Researcher: The target is an L,D-TPase catalytic domain-containing protein from Nocardioidaceae: MSGTTSLPPDSGEGRRIVFSEGQQRVWLVDDAGKVVRTYLVSGSLTDNLFEGTYEVFSRSRHAIGIDDSGTMEYFVRFTHGTGGAAIGFHTIPVDDGKPVQTRAELGTPQSHGCIRQARRDAIALWDFAPVGTTVVVTA

The starting design is a 91-residue minibinder: DPELERIFAEGDKFGDEQLKEGLRIVLEKIRESDNVKKIIRWIRQYYRVLKRKRKKDLLRRMRDGLLKIFREKGDEEMVEVVKDKFAFTFQ

In silico complex, binder last:
Amino acid sequence: MSGTTSLPPDSGEGRRIVFSEGQQRVWLVDDAGKVVRTYLVSGSLTDNLFEGTYEVFSRSRHAIGIDDSGTMEYFVRFTHGTGGAAIGFHTIPVDDGKPVQTRAELGTPQSHGCIRQARRDAIALWDFAPVGTTVVVTA
Amino acid sequence: DPELERIFAEGDKFGDEQLKEGLRIVLEKIRESDNVKKIIRWIRQYYRVLKRKRKKDLLRRMRDGLLKIFREKGDEEMVEVVKDKFAFTFQ
Repeated sequence: MSGTTSLPPDSGEGRRIVFSEGQQRVWLVDDAGKVVRTYLVSGSLTDNLFEGTYEVFSRSRHAIGIDDSGTMEYFVRFTHGTGGAAIGFHTIPVDDGKPVQTRAELGTPQSHGCIRQARRDAIALWDFAPVGTTVVVTA
Repeated sequence: DPELERIFAEGDKFGDEQLKEGLRIVLEKIRESDNVKKIIRWIRQYYRVLKRKRKKDLLRRMRDGLLKIFREKGDEEMVEVVKDKFAFTFQ
């Protein structure tokens, strides 16, 4: 990928997940400061996730969307929205066997809070991010 | 599971006592199952029936019953899933 997908300069230090709301992109950054993976995602349609530094506090292999979007996998939670619902990373939800969005739509906001990922990227983030992992949310 | 499929398909036509019995059956099946994907689908499907029917008291009983089941099983992940699903149900 080109330098146009470079890690934002004010994204923290050390081992961390970086999510840019403006770019709708995640970077997985190792303890040496190297980006080991980057990919487009779909975050919230609403302004309910503040920029800041957070910590993964729980994970669920399977989950159910509160916004009636369907079921999802590899849910990694790092904060709560303004209404108190958990916010985190997970797969694109599946509703009655059908994904609620296409992979091509990743890169644009689609959800009501959480950050939707292609399945392979959700698995990679899950493997990267045990409880305690730093999550940095940027513009 | 044909019993659950009937409950999900016909639940919109159920009266209060049938909805209470449906909840009991759904919770019993979830307690007895070790198939997480089926459990997740069953939770979602009956939640939707009770939500469409606007049965707030039964939704509360469903949440409490699910929490009890998963706490007894020691399944902390499913406890969090239930808490998430019902987070805004009673607002």

Where do they meet?

Modeller: Binder helices 3 and 5 cover the target's stretch from S60 to T71, which presents hydrophobic I64 and I66 near acidic D67 and D68. Every structure and binding effect here is a computed prediction, not an experimental finding.

Researcher: The first round is E77K+D84W. What do those residues touch?

Modeller: E77 contacts target S60 and hydrogen-bonds to the R61 backbone; D84 forms a salt bridge with target R77. The pair ranks worse, with no reliable pose. Removing acids beside target arginines may be the cost.

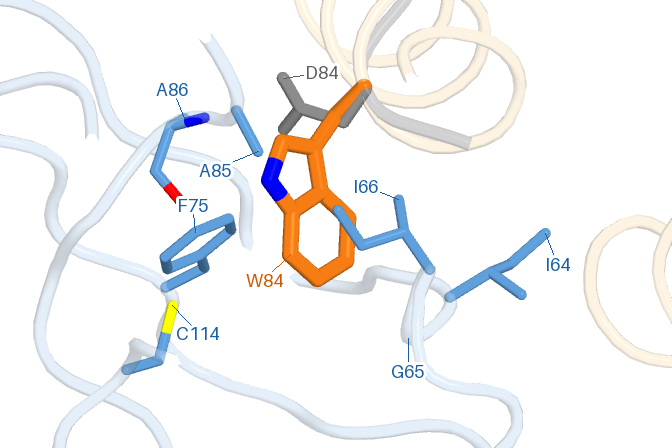
D84W overlaid on the earlier pose near target I66, F75 and A85, with the old side chain gray, the new orange and target residues blue. These views use one predicted model apiece and draw its polar contacts as dashes; a bond that most other predictions lack is treated as absent in the text.

Researcher: And R44K+E77R?

Modeller: Besides replacing E77, this alters R44, which lies against target I64 and G70 and pairs with D68 and D95. It is predicted to be damaging, and the placement is uncertain. Lysine keeps the charge but may not bridge both acids.

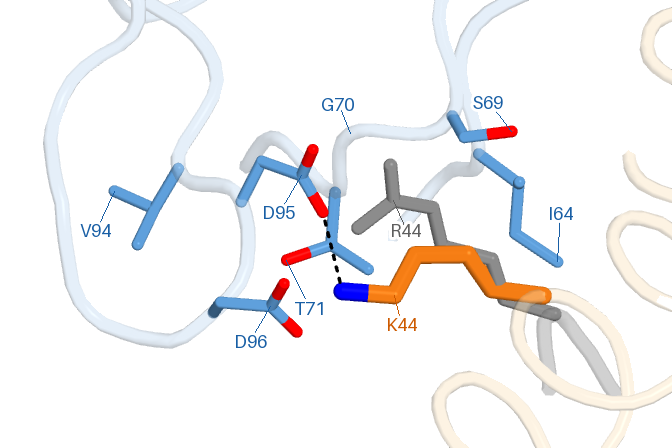
R44K near target I64, G70 and D95.

Researcher: What about V36I+E77R+F88A?

Modeller: E77 changes along with V36, which touches target H62, and F88, which covers target I66, G83 and A85. The modelled interaction gets weaker, leaving no dependable pose. Losing the ring could contribute, but so could either other substitution.

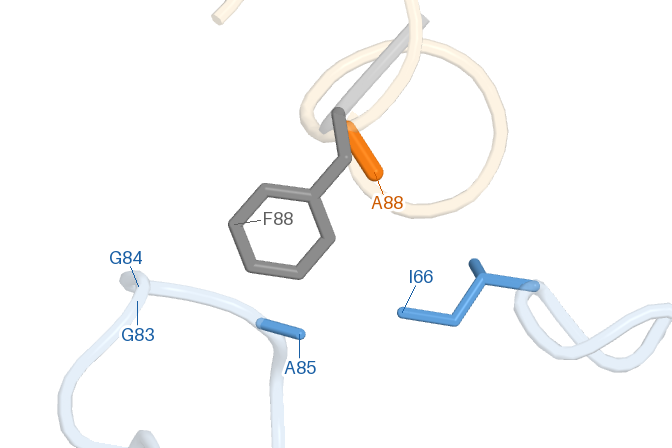
F88A overlaid on the earlier pose near target I66, G83 and A85.

Researcher: I40V alone?

Modeller: I40 rests on target H62, I64 and T71. The substitution is predicted to be helpful, making this the current lead. The smaller valine keeps I64 and T71 but leaves H62, so the contacts don't explain the gain.

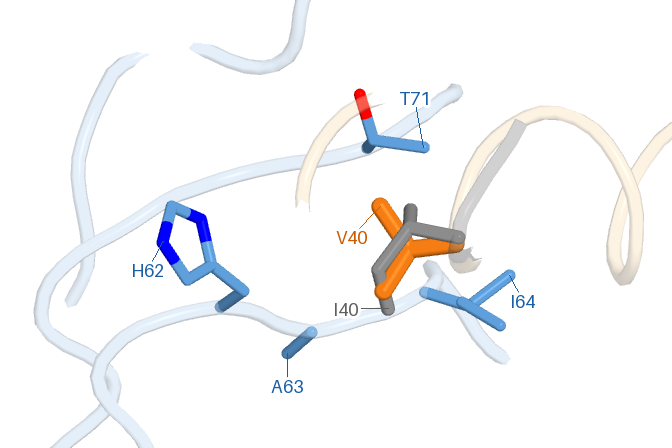
I40V beside target H62, I64 and T71.

Researcher: Then V40A+E80R?

Modeller: V40 sits on target I64 and T71, while E80 grazes target S58 and R77. This ranks far worse, without a credible pose. Alanine may be too small, or the new arginine may repel target R77.

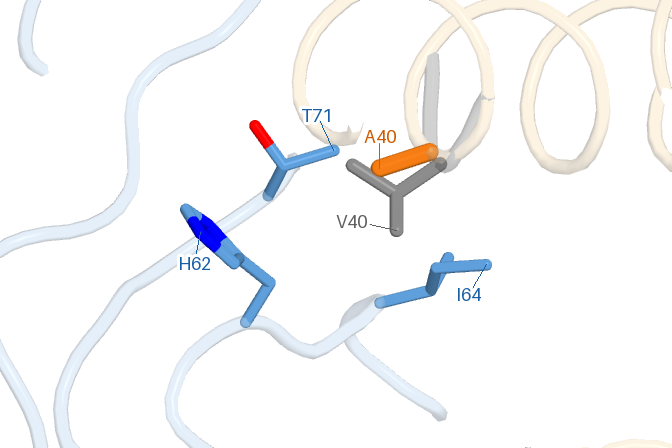
V40A overlaid on the earlier pose near target I64 and T71.

Researcher: How does E77L+F88L fare?

Modeller: E77 engages target S60 and R61; F88 spans target I66 and G83 through A85. By the model, this is much less likely to bind. No pose is trustworthy, though leucine offers neither glutamate's hydrogen bonding nor a flat ring.

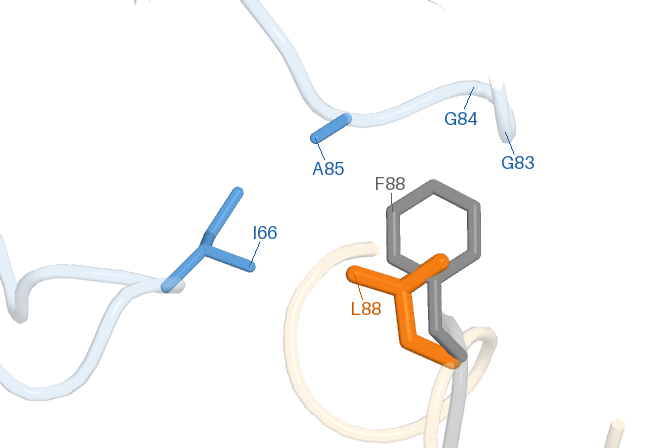
F88L overlaid on the earlier pose near target I66, G84 and A85.

Researcher: And K85L+F88H?

Modeller: F88 changes with K85, which touches target I64 and hydrogen-bonds to the G65 backbone. The modelled interaction gets much stronger, and this becomes the current lead. L85 contacts target I64 and D68 and makes a backbone-to-backbone hydrogen bond with D67. H88 still covers target I66, G83 and A85, and binder Y47 gains a hydrogen bond to D67. Leucine may fit I64 more snugly while histidine preserves a ring, but their contributions aren't separable.

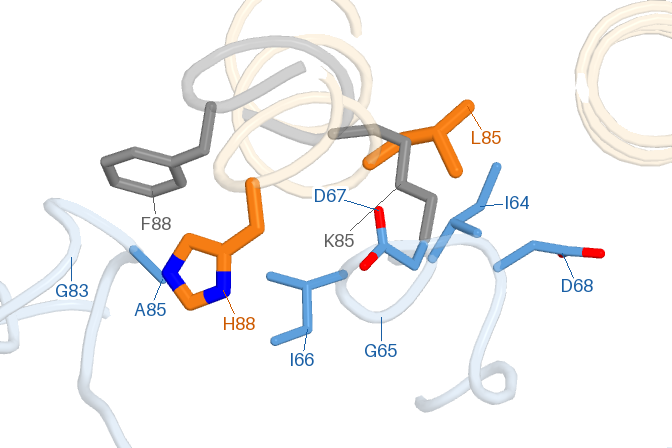
K85L+F88H among target I64, I66, D67, D68 and G83.

Researcher: What happens with V40A+V81L+L85R?

Modeller: Each original residue touches target I64; V81 also meets A63, and L85 meets D67 and D68. The combination is predicted to be very harmful, with no clear pose. Shrinking, enlarging and charging these side chains together probably disrupts the hydrophobic cluster.

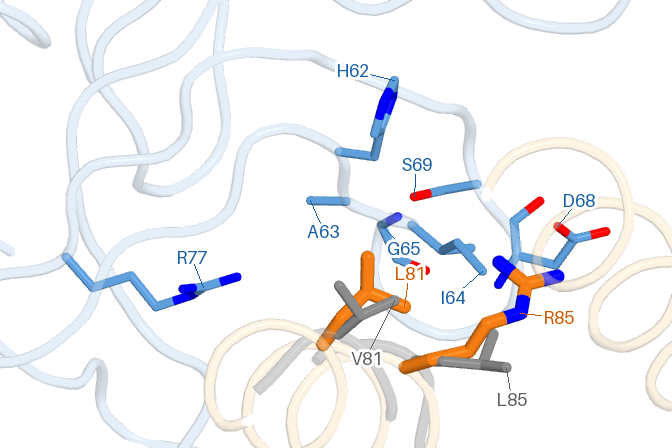
V81L+L85R overlaid on the earlier pose near target A63, I64 and D68.

Researcher: Q18E?

Modeller: Q18, in helix 2, has no lasting target contact. The substitution is predicted to be tolerated, ranking about level, and isn't kept. Glutamate also stays clear of the target, which likely explains the indifference.

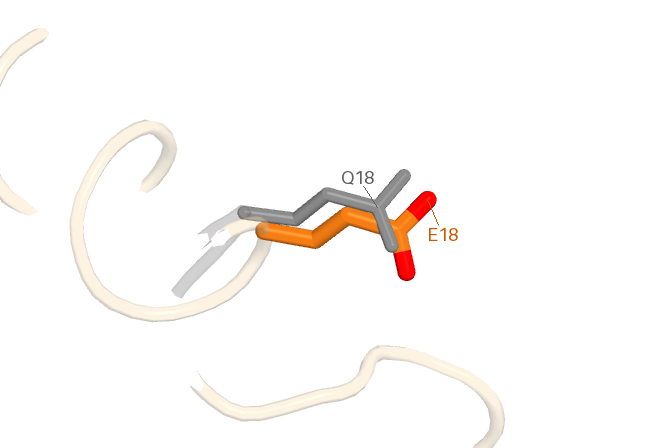
Q18E, with no target residue close enough to draw.

Researcher: Next is Y47F+A87T+Q91L.

Modeller: Y47 lies on target D67 and D68, hydrogen-bonding to D67. A87 touches target A85, and Q91 hydrogen-bonds to the target's G83 backbone. The variant ranks far worse. F47, T87 and L91 only brush target D68, G84 and G83, respectively. Lost hydrogen bonds or added bulk at 87 may loosen this edge.

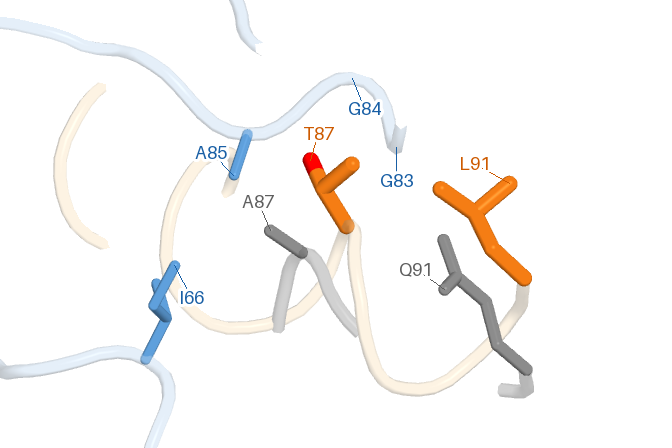
A87T+Q91L near target G83, G84 and A85.

Researcher: What about E77W+T89N?

Modeller: E77 holds target S60 and the R61 backbone, while T89 skims target D67. The modelled interaction gets far weaker, and the pose is unresolved. Bulky tryptophan seems a poor replacement for a hydrogen-bonding acid, though it isn't tested alone.

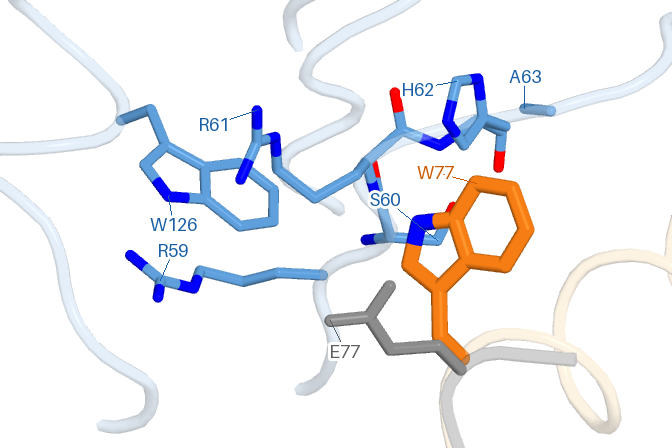
E77W overlaid on the earlier pose near target S60, R61 and W126.

Researcher: And R44Y+Y47D+E77D?

Modeller: R44 contacts target I64 and T71 and pairs with D68, Y47 bonds to target D67, and E77 to the R61 backbone. This is predicted to be severely damaging, with no reliable placement. Removing a positive charge and adding a negative one beside target aspartates plausibly causes repulsion.

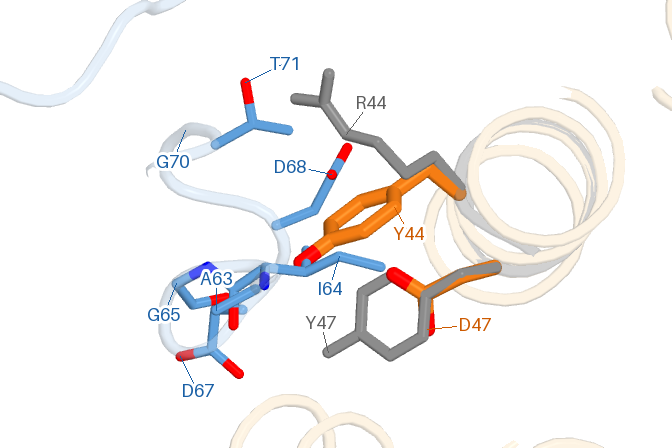
R44Y+Y47D overlaid on the earlier pose near target I64, D67 and D68.

Researcher: How about L4A+V40I?

Modeller: L4 makes no persistent target contact, and V40 now touches only target I64. The pair ranks better and becomes the current lead. A4 stays off the interface, while the restored I40 also reaches target H62. Valine ranked better earlier, so either the preference depends on neighbouring residues or L4A helps indirectly.

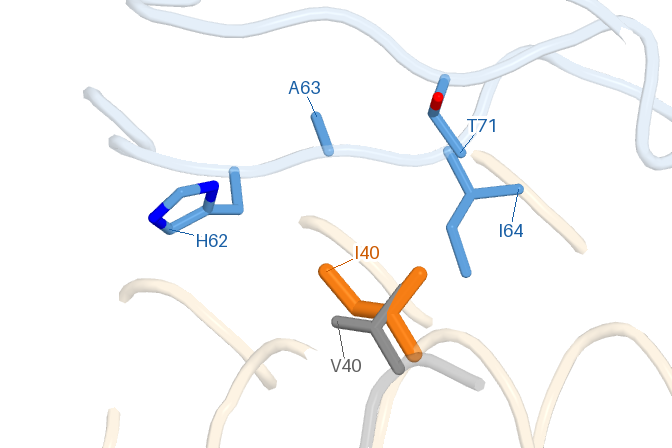
V40I beside target H62 and I64.

Researcher: Then A87R+H88Y?

Modeller: A87 sits against target I66 and A85, and H88 against I66 and G83. The model makes this far less likely to bind. R87 barely reaches target G84, while Y88 contacts it and hydrogen-bonds to its backbone. Both leave I66, and binder Y47 loses its bond to target D67, suggesting that the larger side chains displace the binder.

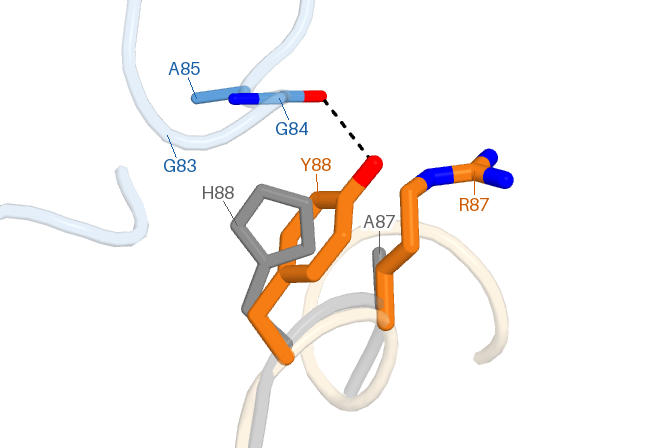
A87R+H88Y near target G83, G84 and A85, with the old binder overlaid on the new pose.

Researcher: Y47F+K56L?

Modeller: Y47 lies on target D67 and D68 and bonds to D67; K56 has no consistent target contact. The pair is predicted to be harmless, with little change, and isn't kept. L56 remains uninvolved, F47 keeps the packing, and binder K51 gains a salt bridge to D67, perhaps offsetting the lost hydroxyl. Y47F alone therefore probably doesn't explain its earlier combination's drop.

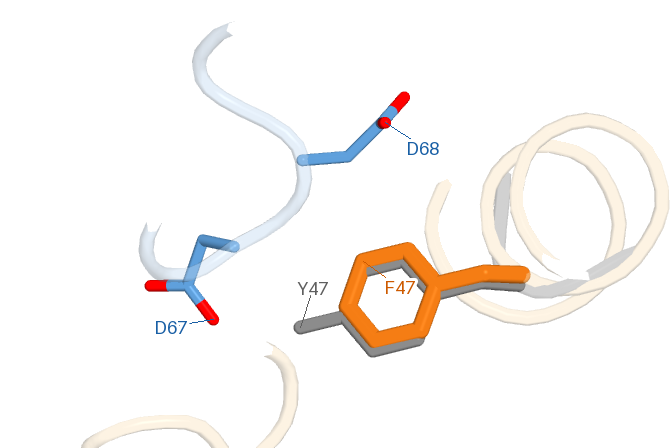
Y47F beside target D67 and D68.

Researcher: And R41Y+Y47F+R48K?

Modeller: R41 has no regular target contact, Y47 still bonds to target D67, and R48 pairs with target D68 and D96. This is predicted to be advantageous and becomes the current lead. Y41 makes no lasting contact, F47 stays on D67 and D68, K48 pairs only with D68, and binder K51 again reaches D67. Lysines plausibly suit this acidic loop, but the contacts don't single out the helpful substitution.

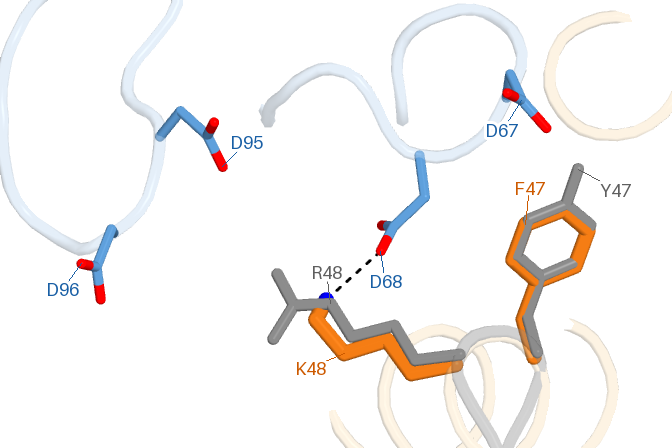
Y47F+R48K near target D67, D68 and D96.

Researcher: What does E77D do alone?

Modeller: E77 contacts target R59 and S60, with hydrogen bonds to S60 and the R61 backbone. The substitution ranks worse and isn't kept. Aspartate retains only the packing on S60. Since the charge is unchanged, glutamate's reach probably matters.

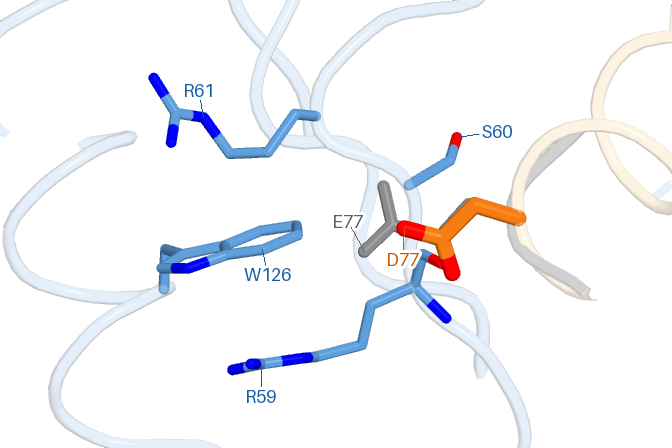
E77D near target R59, S60 and R61.

Researcher: Which design comes out best?

Modeller: The one carrying L4A+R41Y+Y47F+R48K+K85L+F88H, with position 40 back to isoleucine. It ranks far better than the start, and its predicted interface is confident: DPEAERIFAEGDKFGDEQLKEGLRIVLEKIRESDNVKKIIYWIRQYFKVLKRKRKKDLLRRMRDGLLKIFREKGDEEMVEVVKDLFAHTFQ

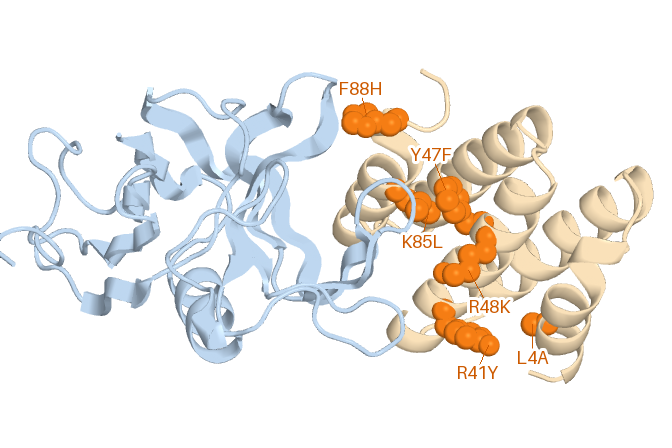
The final complex, with the target pale blue, the binder pale orange and side chains differing from the start as orange spheres.

Researcher: So what does this target want?

Modeller: The predictions favor hydrophobic side chains around target H62 and I64: binder V36, I43, V81, L85, and isoleucine or valine at 40. Facing target D67, D68 and D95, they favor positive R44, K48 and K51, with an aromatic ring at 47. Binder E77 supplies the reach to the target's R61 backbone, while D84 pairs with target R77. Over target I66, they favor small A87 and a modest ring such as H88, with Q91 bonding to the target's G83 backbone.

They disfavor shortening E77, and every variant replacing it ranks worse. Evidence from combined substitutions also argues against alanine at 40, an acid at 47, losing the ring at 88, and extra bulk at 87 and 88.